# Substitutions in a nanobody designed against a VRR-NUC domain

The target was a VRR-NUC domain-containing protein from Pseudomonadota.

Target sequence: MLEKEIEKYLCDQIKKVGGTCEKFTSPNRRSVPDRLITLPFQPIFFVECKAPKKKPTEAQERDHQRRREMGVHVYVIDSKESVDTLLLYRLPVEGDYAH

Starting nanobody, numbered sequentially along the chain: QVQLVESGGGLVQAGGSLRLSCAASGNIYSINIYGWYRQTPGSQRELVATIEFRGGGGAGNTNYVDSVKGRFTISGDNAKNTVYLQMSSLKPEDTAVYYCNLLDIDERRGLLYTYWGQGTQVTVSS

Modelled complex:
Amino acid sequence: MLEKEIEKYLCDQIKKVGGTCEKFTSPNRRSVPDRLITLPFQPIFFVECKAPKKKPTEAQERDHQRRREMGVHVYVIDSKESVDTLLLYRLPVEGDYAH
Amino acid sequence: QVQLVESGGGLVQAGGSLRLSCAASGNIYSINIYGWYRQTPGSQRELVATIEFRGGGGAGNTNYVDSVKGRFTISGDNAKNTVYLQMSSLKPEDTAVYYCNLLDIDERRGLLYTYWGQGTQVTVSS
């Protein structure tokens, strides 16, 4: 499965639950996460999309860690299953909005 | 590697009870979610109940789908990496293969891991 197919699946699933899945770029920084995700009444988070079994580069890991140190969530997905896992983790079954 | 082993399935008459167990082997992170899912032939696997552990040894946060509320109880002992599904007032429509799922979360690296058990058959006769 290609990285683009996984990224499309992520965005399709986010939209189905009322969220947004915007491509993230920064003119001042390379290696930023691929997607900025919003969900109703929840903190924003970022997602780095990878081809199956691939890991973030060292530059990406440094960028992700800087964001995590400031309390911003950055997740790494590499399959449809990891997207489904992320949604289960971030979308509460009974309306708990803060994870 | 984490492996999940379900047990406790079987044949029971309507109105009866069963207790399913799911034991996870291996090292898991302190933040994790177990789920019970069920599947009948020709249908998609559907969620039944979840229990989320956030570290610190608390009694996990539970959730249920409407069709099982009041009849099924999920519980767990995170120190033993084991969760249970107590099923009561069973109906023929509860007949399915029940699967344990574990979502194991490495928050420091943003990594999410999913594991599935082999499944255990539950059959409720009328």

All structures were computed rather than measured, as was every judgment of whether a substitution raised, lowered or preserved binding.

## 1. Glu107Asp

Glu107, in the binder's CDR3, formed a hydrogen bond with target Tyr89. The predicted effect of Glu107Asp, judged against the starting design, was a reduction in binding, and the variant was set aside. It had no reliable pose. Aspartate keeps the charge but is one methylene shorter, so it may have lacked the necessary reach.

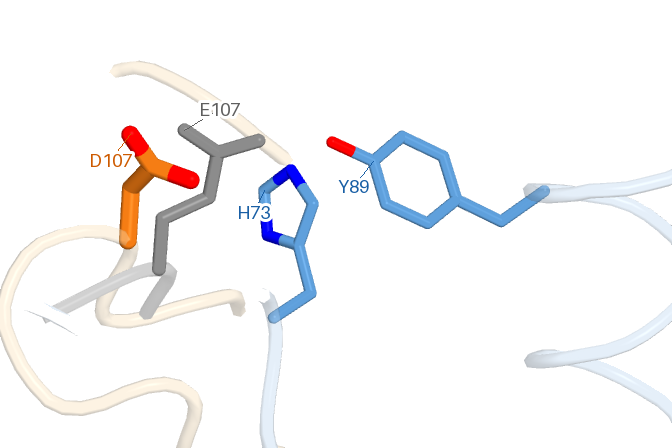
Glu107Asp near target His73 and Tyr89, with the old side chain in gray, the new one in orange and target residues in blue. Each close-up shows one of several predicted models, with close polar atoms joined by dashes; only those that persist from model to model count as bonds in the text.

## 2. Thr114Ser

Binder Thr114, in CDR3, only grazed target Glu81. Thr114Ser gave a predicted gain in affinity and became the best design so far. Ser114 packed against Thr85 on a target helix. Removing the methyl branch perhaps let this small polar residue settle closer to the helix.

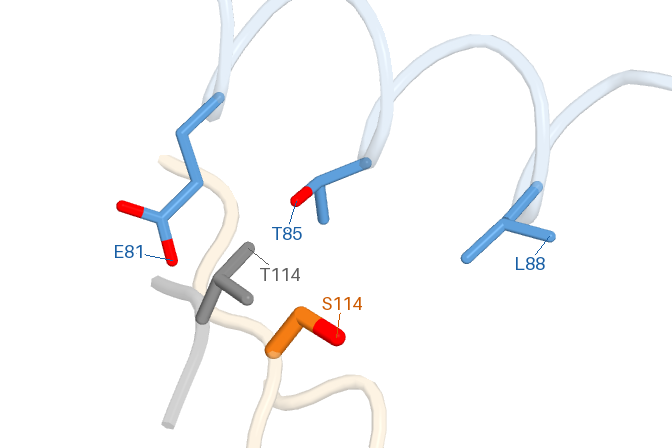
Thr114Ser with target Glu81, Thr85 and Leu88.

## 3. Leu111Phe/Leu112Ala

In CDR3, Leu111 rested on target Val76, while Leu112 lay against target Tyr75, Thr85, Leu86 and Tyr89. Compared with the best design so far, Leu111Phe/Leu112Ala was predicted to reduce affinity sharply and was discarded. No dependable pose emerged. Alanine probably left a largely hydrophobic patch unfilled, and phenylalanine may have been too bulky, but their effects could not be separated.

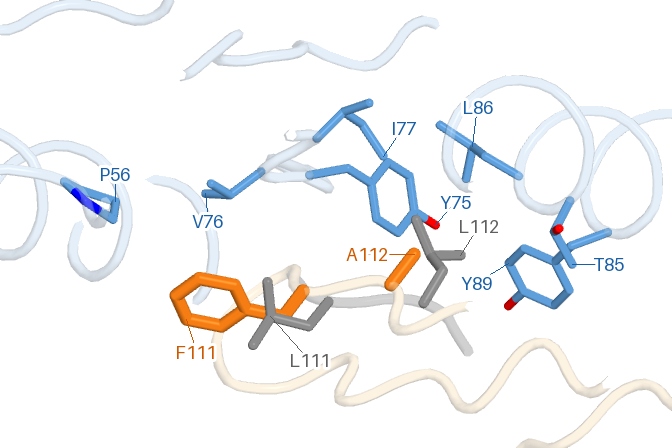
Leu111Phe/Leu112Ala with target Tyr75, Val76, Thr85, Leu86, Tyr89 and nearby residues.

## 4. Tyr113Pro

Tyr113 of CDR3 made only marginal contact with target Thr85. Carrying Tyr113Pro, the binder was expected to attach much less firmly, so tyrosine stayed. The variant could not be placed with confidence. Since little direct contact was at stake, proline may instead have distorted the backbone beside binder Leu112.

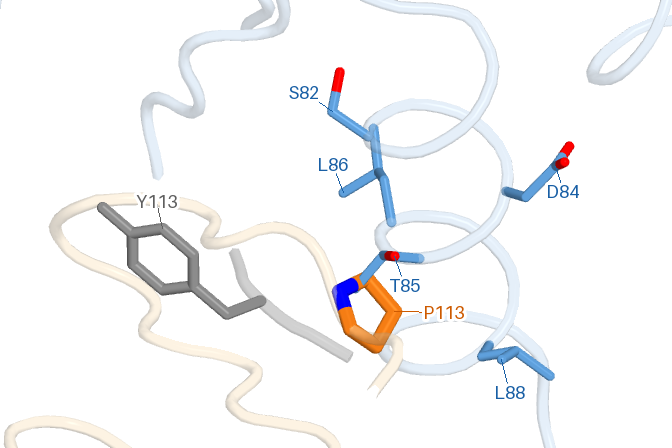
Tyr113Pro, overlaid on the earlier design's pose, near target Asp84, Thr85, Leu86 and Leu88.

## 5. Leu112Ser

Binder Leu112 bridged Tyr75 on a target strand and Thr85, Leu86 and Tyr89 on the helix. Leu112Ser made the binder far worse in predicted binding and was rejected. Its pose was uncertain. A small polar side chain presumably could not replace leucine's nonpolar packing across these surfaces.

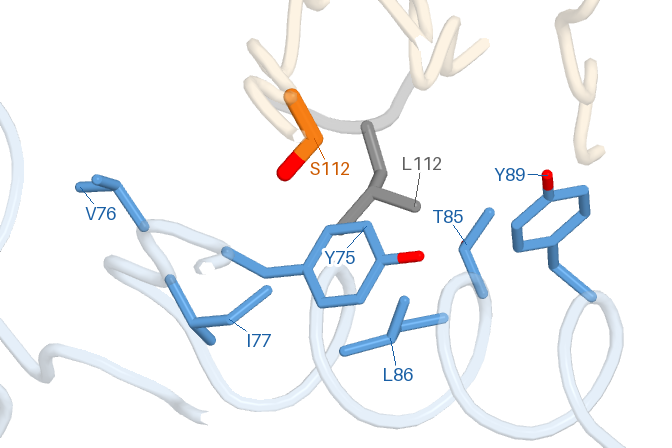
Leu112Ser with target Tyr75, Thr85, Leu86 and Tyr89.

## 6. Gly110Leu

Gly110 in CDR3 was hydrogen-bonded to target Val76, backbone to backbone. Predicted binding with Gly110Leu worsened greatly, and glycine was retained. No convincing complex was obtained. Glycine permits close approach and backbone angles that other residues disfavor, and either property may have been needed to pair with the target strand.

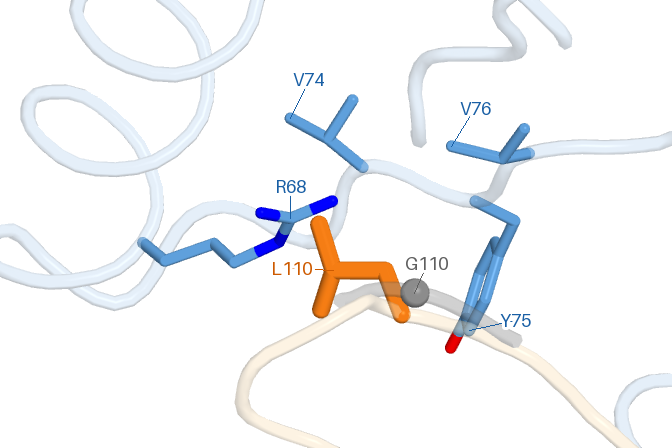
Gly110Leu, overlaid on the earlier design's pose, with target Arg68, Val74, Tyr75 and Val76.

## 7. Ile105Phe/Leu111Asp

Within CDR3, Ile105 packed against target Tyr89 and Leu111 against target Val76. The computed effect of Ile105Phe/Leu111Asp, relative to the best design so far, was weaker binding, and neither substitution was kept.

Phe105 lay on target Tyr75 instead, and Asp111 scarcely reached Val76. The binder's backbone hydrogen bond to target Arg68 moved from Arg109 to Glu107. A carboxylate is a poor partner for valine, which might explain the loss, although the altered packing at position 105 could also have contributed.

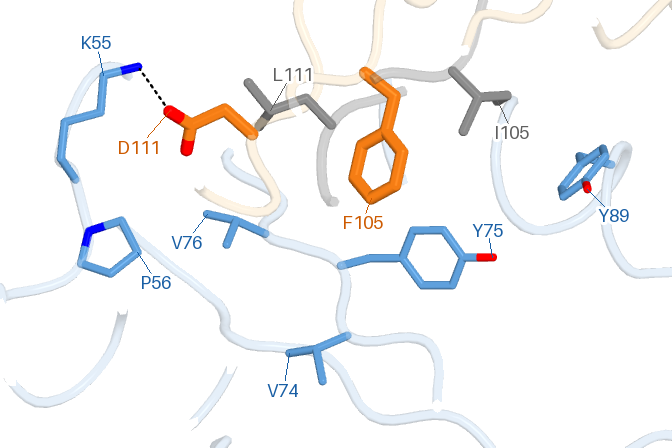
Ile105Phe/Leu111Asp with target Tyr75, Val76, Tyr89 and nearby residues.

## 8. Leu112Tyr

Binder Leu112 occupied the patch formed by target Tyr75, Thr85, Leu86 and Tyr89. Leu112Tyr brought a large predicted loss of affinity and was dropped. The model offered no trustworthy pose. Together with the serine result, this suggested that the site required a close nonpolar fit, which a larger, rigid ring bearing a hydroxyl could not supply.

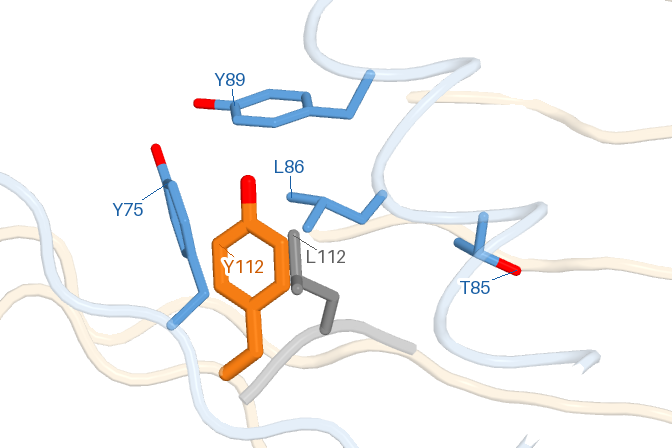
Leu112Tyr with target Tyr75, Thr85, Leu86 and Tyr89.

## 9. Thr50Leu

Thr50, in CDR2, lightly brushed Val93 in a target loop. Compared with the best design so far, Thr50Leu was predicted to enhance affinity, and it was carried forward alongside Ser114. Leu50 packed against Val93. The longer, nonpolar side chain probably turned a glancing encounter into a useful hydrophobic contact.

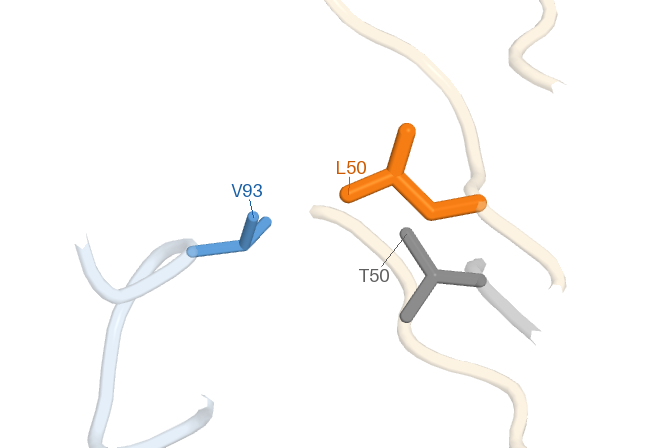
Thr50Leu with target Val93.

## 10. Glu107Tyr

Binder Glu107 now both packed against target Tyr89 and formed a hydrogen bond with it. With Glu107Tyr, the nanobody was expected to hold the target far less firmly, so the variant went no further. Its position on the target was unresolved. Tyrosine can form hydrogen bonds, but its neutral, rigid ring probably could not mimic a carboxylate on a flexible chain.

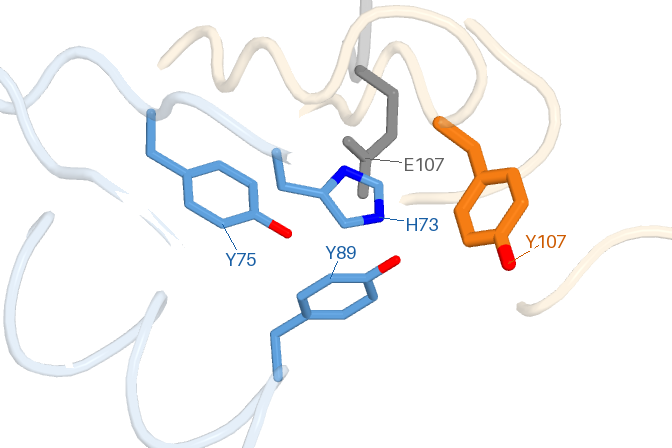
Glu107Tyr with target His73, Tyr75 and Tyr89.

## 11. Leu111Gly/Leu112Pro

Leu111 covered target Val76, and Leu112 joined target Tyr75 to the helix bearing Tyr89. Leu111Gly/Leu112Pro made the nanobody a much poorer binder in the prediction, and both leucines stayed. No pose was well supported. The pair removed hydrophobic bulk and changed the backbone's preferences next to binder Gly110, and either substitution might have been responsible.

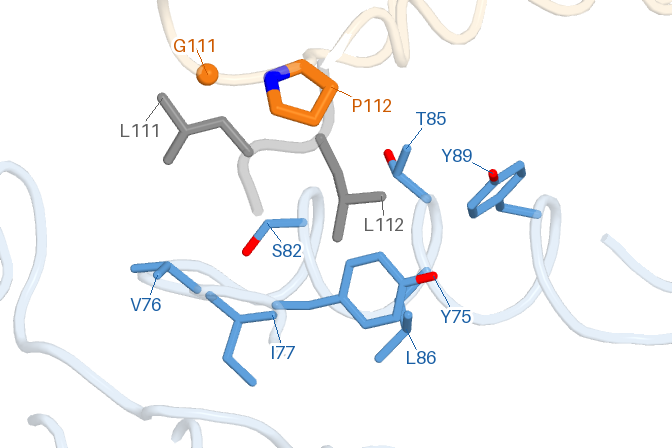
Leu111Gly/Leu112Pro, overlaid on the earlier design's pose, with target Tyr75, Val76, Thr85, Leu86 and Tyr89.

## 12. Asn101Ser

Asn101, at the base of CDR3, was only in faint contact with target Leu88. Modelled binding with Asn101Ser deteriorated markedly, and asparagine was kept. The variant lacked a reliable pose. So minor a contact did not explain the result, though asparagine might have helped to shape the loop.

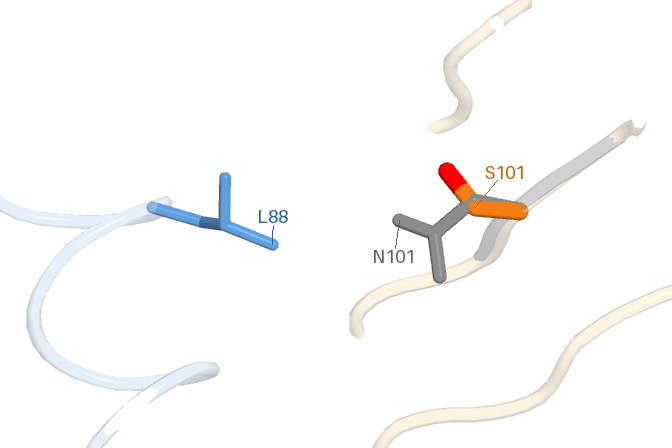
Asn101Ser, overlaid on the earlier design's pose, with target Leu88.

## 13. Glu107Ile

Binder Glu107 met target Tyr89 through packing and a hydrogen bond. Judged against the best design so far, the predicted effect of Glu107Ile was a large reduction in binding, and it was not adopted. Again the pose was uncertain. Isoleucine offers nonpolar surface but no side-chain hydrogen bond. With aspartate and tyrosine also disfavored, the position appeared to need glutamate's combination of length, flexibility and polarity.

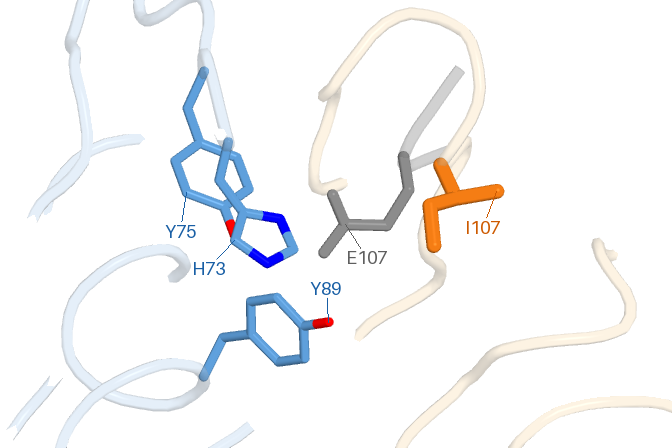
Glu107Ile, overlaid on the earlier design's pose, with target His73, Tyr75 and Tyr89.

## 14. Ile33Met/Arg108Ser

Ile33 in CDR1 packed against target Tyr89 and His99, and Arg108 in CDR3 made a backbone hydrogen bond to target Arg68. Ile33Met/Arg108Ser produced a large predicted gain in affinity and became the best design so far.

Met33 kept the contact with Tyr89 but not His99, and Ser108 preserved the bond to Arg68. Elsewhere in the binder, Glu52 gained a hydrogen bond to Tyr89, and Glu107 gained a backbone bond to Arg68. Flexible methionine may have fitted better around Tyr89, while serine may have relieved charge repulsion near Arg68. Neither substitution was tested alone, so neither could be given the credit.

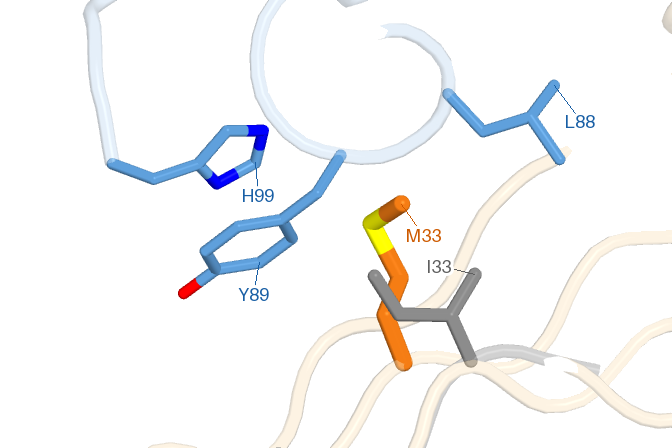
Ile33Met with target Leu88, Tyr89 and His99.

## 15. Met33Ile/Leu111Ser

Met33 in CDR1 lay against target Tyr89, and Leu111 in CDR3 against target Val76. Compared with the best design so far, Met33Ile/Leu111Ser was predicted to lower affinity and was set aside.

Ile33 still packed on Tyr89, but Ser111 made no consistent target contact. Binder Glu107 gained packing on Tyr75 and hydrogen bonds to Tyr75 and Tyr89. However, the binder lost Leu50's contact with Val93, along with Glu52's hydrogen bond and Leu112's packing at Tyr89. The new interactions apparently did not repay these losses, which could not be assigned to either substitution alone.

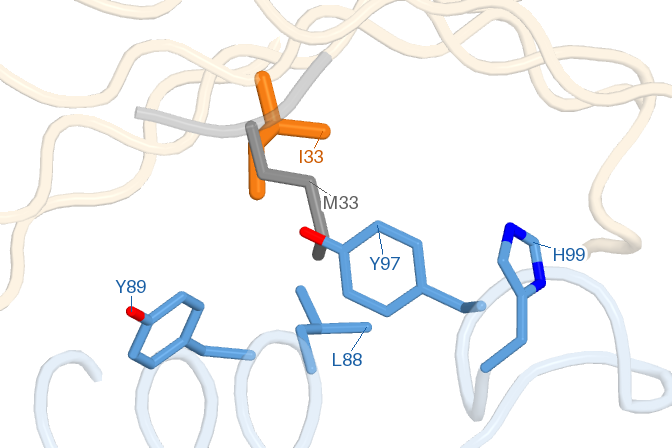
Met33Ile with target Leu88, Tyr89, Tyr97 and His99.

## 16. Arg109His

Arg109 of CDR3 made a backbone hydrogen bond to target Arg68. Carrying Arg109His, the binder was expected to attach less firmly, and arginine remained. His109 kept that bond, but binder Glu107 lost both its backbone bond to Arg68 and a hydrogen bond to target His73. The substitution may therefore have acted indirectly, by shifting the neighboring part of the loop.

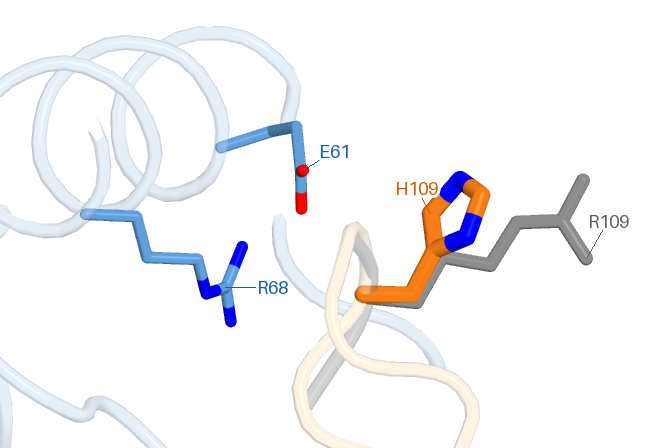
Arg109His with target Glu61 and Arg68.

## The final design and the target's preferences

The best design overall was variant 14, which carried Ile33Met/Thr50Leu/Arg108Ser/Thr114Ser. Its interface was modelled with confidence, and its predicted binding was far better than that of the starting nanobody.

Final sequence: QVQLVESGGGLVQAGGSLRLSCAASGNIYSINMYGWYRQTPGSQRELVALIEFRGGGGAGNTNYVDSVKGRFTISGDNAKNTVYLQMSSLKPEDTAVYYCNLLDIDESRGLLYSYWGQGTQVTVSS

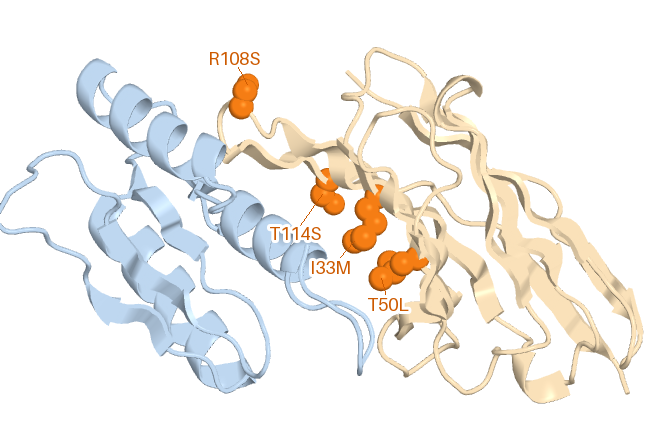
The final complex, with the target in pale blue, the binder in pale orange and side chains that differ from the start as orange spheres.

The predictions favored a CDR3 that combined backbone hydrogen bonds with fitted hydrophobic side chains. Gly110 paired with the backbone of target Val76, Leu111 covered that valine, and Leu112 filled the patch of target Tyr75, Thr85, Leu86 and Tyr89. The backbone of binder residues 107 to 109 engaged target Arg68. Glutamate was preferred at 107, although its final partner was target His73 rather than Tyr89, and arginine was preferred to histidine at 109.

Around target Tyr89, the favored design placed nonpolar Met33, Leu103 and Ile105, with Glu52 supplying a hydrogen bond. Methionine at 33 and serine at 108 were supported only as a pair. Target Val93 favored leucine over threonine at binder position 50 and also contacted framework Leu47 and Asn63, while target Thr85 favored a small serine at 114.

The predictions argued against bulk at binder position 110, small polar or large aromatic residues at 112, and shorter, aromatic or purely nonpolar replacements at 107. Every variant lacking Leu111 fared worse, though each also carried another substitution. Serine at 101 and proline at 113 were strongly disfavored as well, so even positions with little target contact could not be assumed free to change.